The target is the insertion element IS150 protein InsJ-like helix-turn-helix domain-containing protein from Bacillota.

Target sequence: MTKGRKTTLDERKQIVYYCLENDKDYQKAAETYQVSYQQVYQWVKKHEDGGDEALRDKRGKNKVESELSPEEKVKLEMRKLEKENERLRAENAFLKKLEEIERRRR

Starting minibinder: SSDREIQIELIEPMVEFLKTQDNVEFSVVGESLLEKGKKYVKDPTPENAERFLKKIRKLKRVLKNAKVDSESVKKILKLIIKALDSIEEVVESQ

Backbone model:
Amino acid sequence: MTKGRKTTLDERKQIVYYCLENDKDYQKAAETYQVSYQQVYQWVKKHEDGGDEALRDKRGKNKVESELSPEEKVKLEMRKLEKENERLRAENAFLKKLEEIERRRR
Amino acid sequence: SSDREIQIELIEPMVEFLKTQDNVEFSVVGESLLEKGKKYVKDPTPENAERFLKKIRKLKRVLKNAKVDSESVKKILKLIIKALDSIEEVVESQ
């Protein structure tokens, strides 16, 4: 039996969507993400009642960007740039493949 | 390669793009679509075709209902929806 663990909002959303995509298999989701069955069940119920915002933890808050050290700000900006680069590469790959397939069909 | 294999060649980069969009539903539904598409390509039974079609339709609904701020992303999502329409027609015709 997996003990409950601390999770982020993004993790809870991922777990809920995974569970719903797998026909509400709470046990499979709990095992896959190493969380408790009860956590998955409650998150799915909360999401069904109030959407993604219902999954937010109102007691604790993440550090806001203005409170970050200079080093933390640089790391945050590097992650943003890395994500933007990956998005552009994936977009280009999709567009290239789409053009290739359309050309084959002519 | 076969028409079915060509469709998977398009779905893979489509799903990889969707996974970059900070939308967990895009990622989860996209991966499910790819899984069903690969199964259909390997074993094109009517049952596998229907499972693939269901995921095509689900992803289209998710994309059409998505709120997206970027005009360039909106444009790409429209192209993805059109590609999914084309794939759906091919699968339905088999």

However plausible they look, the structures and binding effects here are all computed, not measured.

The first candidate combines P13D, V24F and V28N, and is predicted to bind far more loosely than its parent, the starting design. In the parent, P13 rests against target F94 and K97, while the two valines of helix 2 cover target K13, Q14, Y17 and E21. The mutant cannot be placed on the target with confidence, so I can't single out a cause.

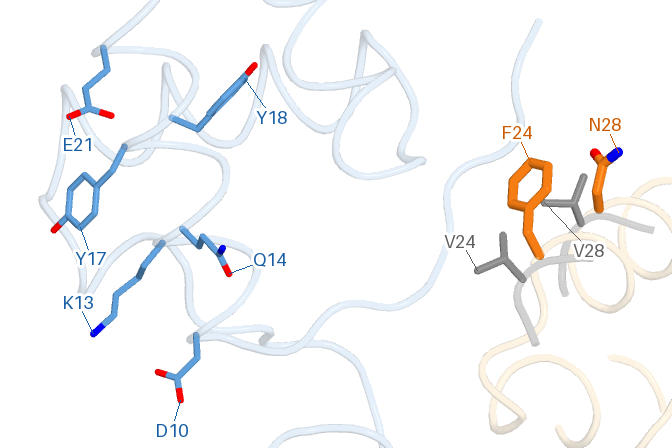
V24F and V28N near target K13, Q14, Y17 and E21, with old side chains gray, new ones orange and target residues blue. Throughout, dashed lines are the polar contacts of just the one model drawn; the text goes by what most predictions agree on, which may be fewer bonds.

As I read the prediction, E9K is a non-event for binding. The glutamate forms salt bridges with target K97 and R104; the lysine loses both but still leans on K97. Those bridges seem to add little, as is common for charges exposed to water.

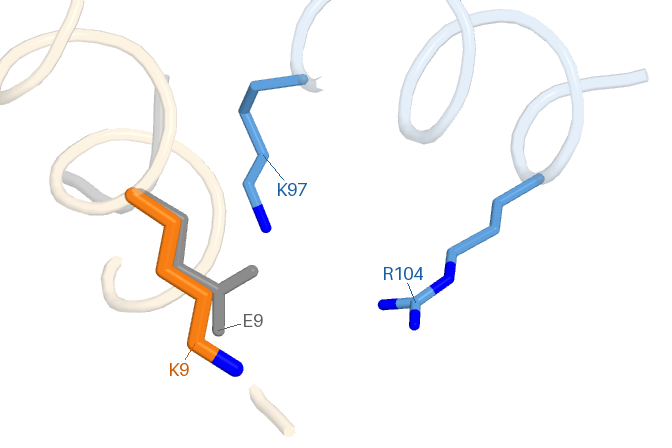
E9K beside target K97 and R104.

Per the model, K55R probably leaves recognition of the target intact. The lysine, on helix 3, pairs with target E21, whereas the arginine finds no lasting partner. Binder S32 and K58 also let go of E21, which suggests that this whole polar cluster is dispensable.

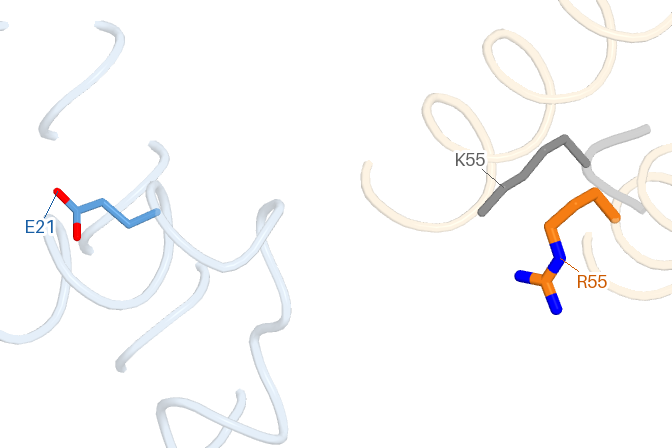
K55R beside target E21.

Taken alone, L10Q is expected to bind less tightly than the parent. This helix 1 leucine sits among target F94, K97, L98 and I101, and glutamine retains only I101. Binder Q7 gains a hydrogen bond to target R105, while binder E9 comes near the like charge of target E100. The likeliest cost is the lost hydrophobic packing.

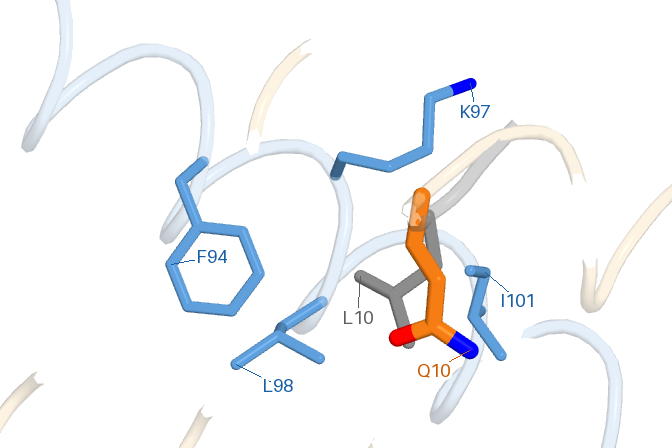
L10Q among target F94, K97, L98 and I101.

In silico, M14Q, L79F and I80E together should lower affinity. On helix 4, the new phenylalanine extends position 79 from target L98 to F94 and L95 as well. Positions 14 and 80 still touch F94, but now offer its ring an amide and a carboxylate. That mismatch may outweigh the added packing, though the three effects can't be separated.

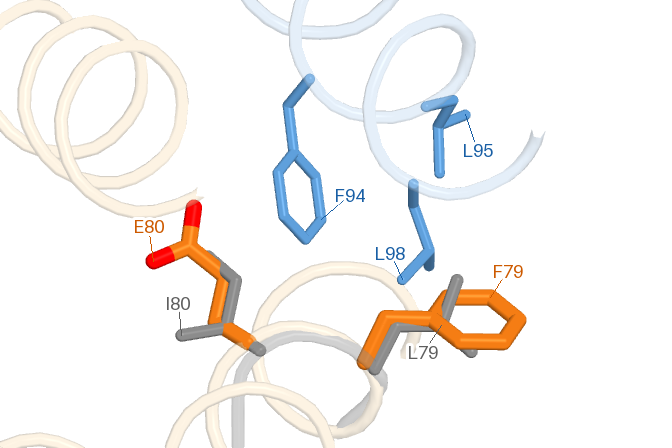
L79F and I80E with target F94, L95 and L98.

Against this target, L10Y, K58Y and V90N make for a much worse predicted binder. Y10 keeps target L98 and I101 but loses F94 and K97. Y58 trades a salt bridge with target E21 for a glancing touch, binder S32 stops packing there, and N90 loses the valine's faint contact with target R105. Since the E21 cluster looked dispensable, I suspect a poor fit at position 10.

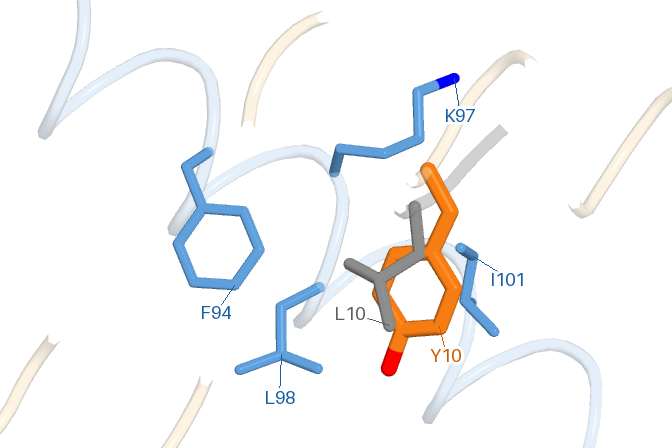
L10Y among target F94, K97, L98 and I101.

As for E9F, M14S and V28A, this candidate is modelled as binding more loosely. F9 gives up the salt bridges and settles on nothing, while A28 keeps target Y17 but no longer reaches E21, which also loses its hydrogen bond from binder S32. S14 stays against target F94, now joined by binder L79. Serine may cover that ring less well than methionine, but any of the mutations could contribute.

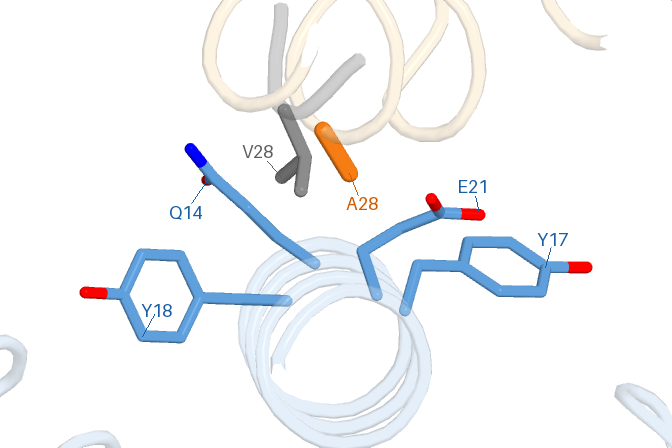
V28A near target Y17 and E21.

The way I see it, L79N is a predicted loss for binding. Both side chains touch target L98, so the contacts alone don't explain it. Presumably a polar amide, which is costly to strip of water, makes a poorer neighbour for that leucine.

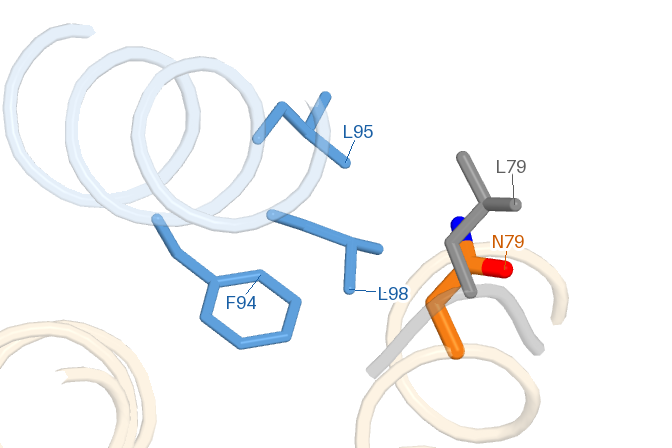
L79N with target F94, L95 and L98.

According to the model, I6W probably enhances recognition of the target. Near the start of helix 1, isoleucine meets only target I101; tryptophan keeps it and reaches R105. A broad indole can lie along both an aliphatic side chain and an arginine, which may explain the gain even with binder E9 now close to target E100. This candidate becomes the parent.

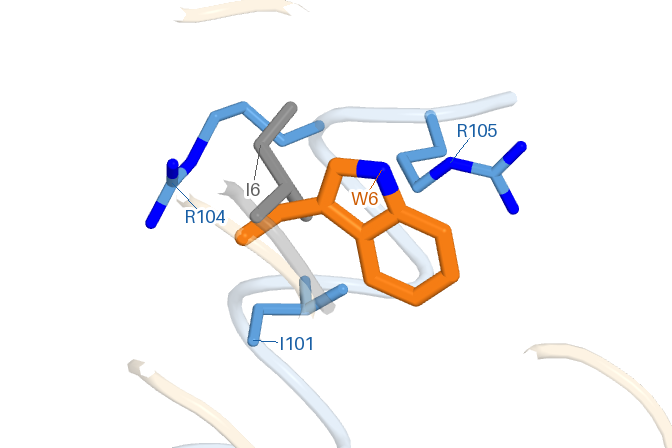
I6W beside target I101, R104 and R105.

Taken together, E9Y, M14S and S72T are expected to bind far less tightly than the new parent. There, E9 bridges to target K97 and R104, M14 lies on target F94, and S72 grazes target R87. No reliable arrangement emerges for the mutant, leaving the cause open, although a polar residue at 14 again accompanies a loss.

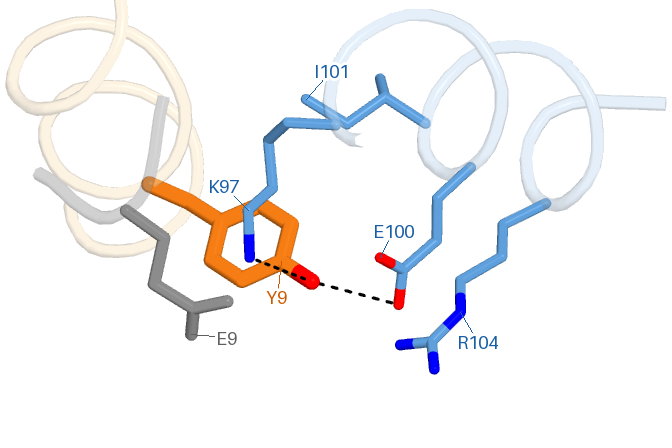
E9Y near target K97, E100 and R104.

In silico, I76Y should lower affinity sharply. The isoleucine, on helix 4, fits against target E91, F94 and L95, and tyrosine keeps E91 and L95 but loses F94. My inference is that the ring is too bulky here and disturbs how the helices sit together.

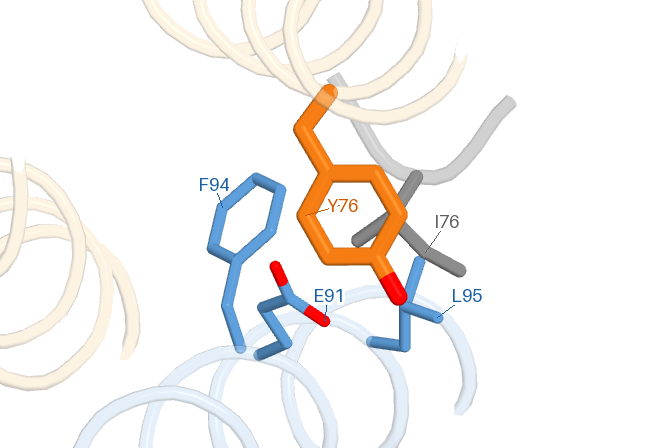
I76Y against target E91, F94 and L95.

V24P makes for an essentially unchanged binder in the prediction. Proline touches target K13, Q14 and Y17 just as valine does, and is often tolerated near the start of a helix, as here in helix 2. The parent keeps its valine.

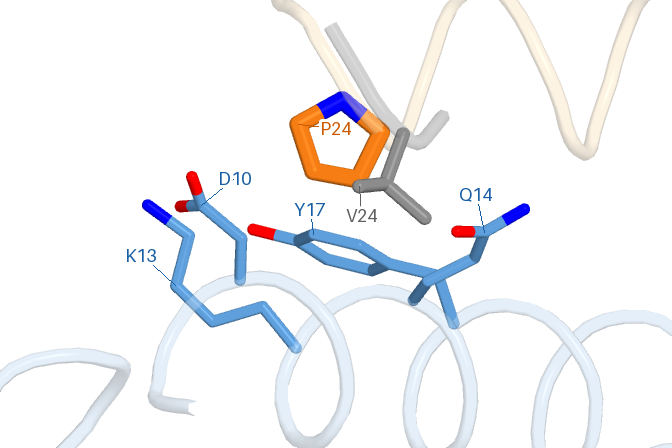
V24P beside target K13, Q14 and Y17.

With I76P, the binder is predicted to hold the target about as well as the parent does. Proline retains target E91 but loses both F94 and L95. Losing the F94 contact is therefore unlikely to explain the tyrosine result: this site seems to forgive a smaller residue more readily than a larger one. Isoleucine stays.

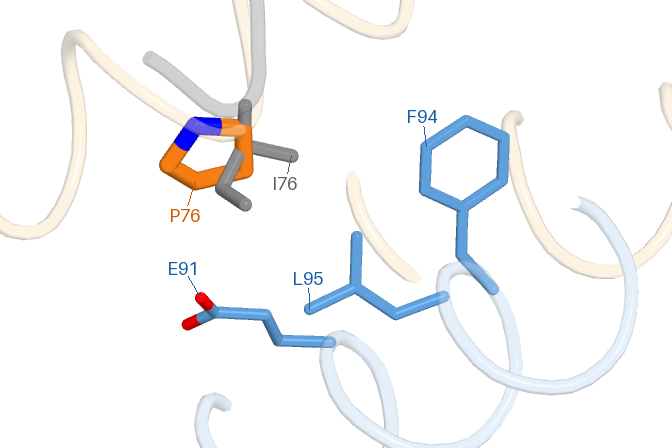
I76P with target E91, F94 and L95.

To my eye, A83Q makes no real difference to computed binding. The helix 4 alanine only brushes target L98, and glutamine packs against it. Binder L79 picks up target F94 while binder L10 loses target K97, so the changes may simply cancel. The mutation is not kept.

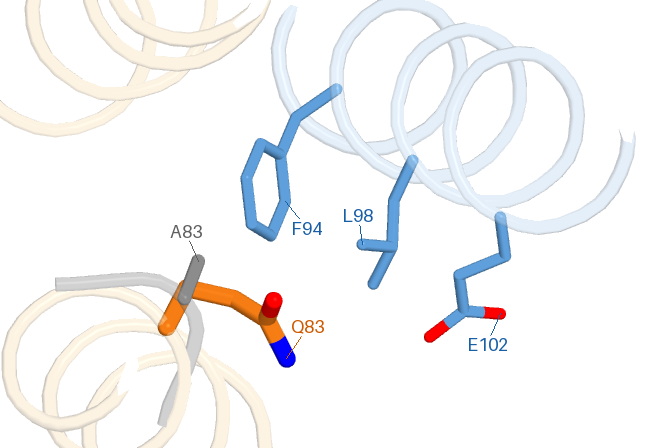
A83Q near target F94, L98 and E102.

Per the model, L10F, P13M and S72M probably impair recognition severely. In the parent, L10 and P13 together cover target A93, F94, K97 and L98, and S72 skims target R87. The mutant has no trustworthy bound structure. Larger side chains might crowd helix 1 off the target, but that is a guess.

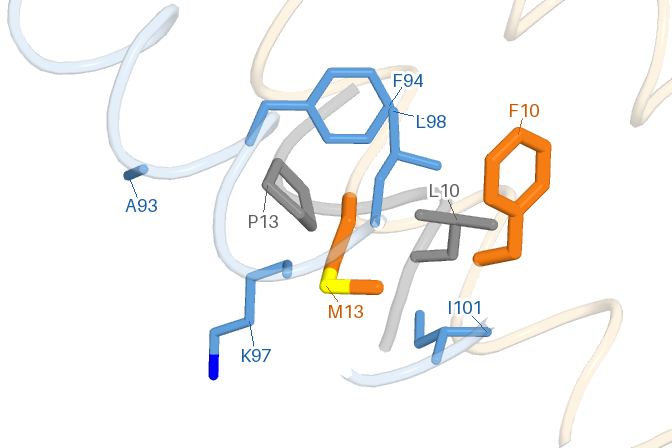
L10F and P13M with target A93, F94, K97 and L98.

Taken as a set, F17Y, Q21L and V24P are expected to bind more tightly than the parent. The binder's new Y17 keeps the phenylalanine's contacts with target A90 and E91, and P24 keeps the valine's with target K13, Q14 and Y17. In the loop between them, L21 packs against target R87, which glutamine hardly reached, and binder D22 gains a salt bridge to target K83. V24P alone was neutral, so the closer loop is an attractive explanation, but neither Q21L nor F17Y is tested separately. All three are kept.

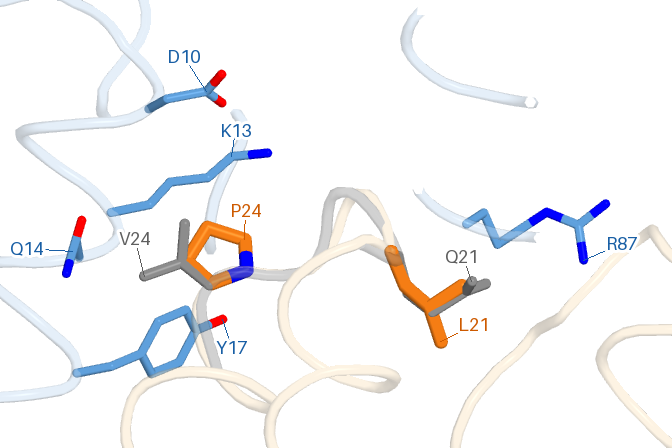
V24P and Q21L near target K13, Q14, Y17 and R87.

The best design thus carries I6W, F17Y, Q21L and V24P, and is predicted to bind far better than the start, with a confidently modelled interface.

Final sequence: SSDREWQIELIEPMVEYLKTLDNPEFSVVGESLLEKGKKYVKDPTPENAERFLKKIRKLKRVLKNAKVDSESVKKILKLIIKALDSIEEVVESQ

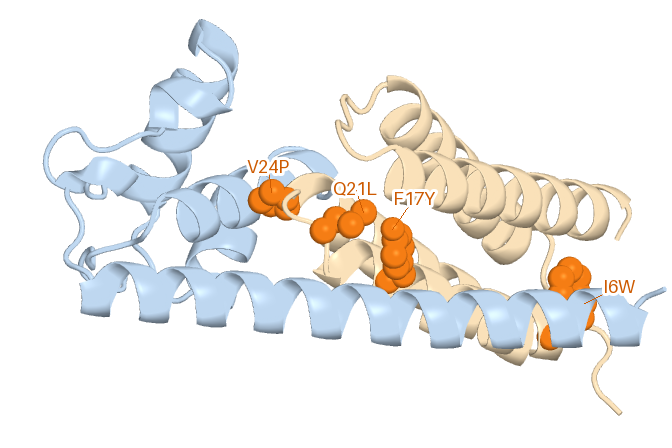
The final complex, with the target pale blue, the binder pale orange and the side chains changed from the start as orange spheres.

The predictions favor a binder that lays nonpolar side chains along the target helix bearing F94, L98 and I101. On the binder, that means leucine at 10 and tryptophan at 6, the latter reaching target R105. Leucine is also preferred to asparagine at 79, although it is not a steady contact in the final model. On the weaker evidence of combined mutations, the predictions favor keeping P13, M14 and I80 around target F94, and pairing tyrosine at 17 with leucine at 21, where the loop meets target R87 and K83.

Binder position 76 accepts isoleucine or proline, and 24 accepts valine or proline. The salt bridges from binder E9 and those to target E21 appear to matter little. The things to avoid are polar replacements at 10 and 79, a bulky ring at 76 and, less certainly, aromatics at 10 or polar residues at 14 and 80.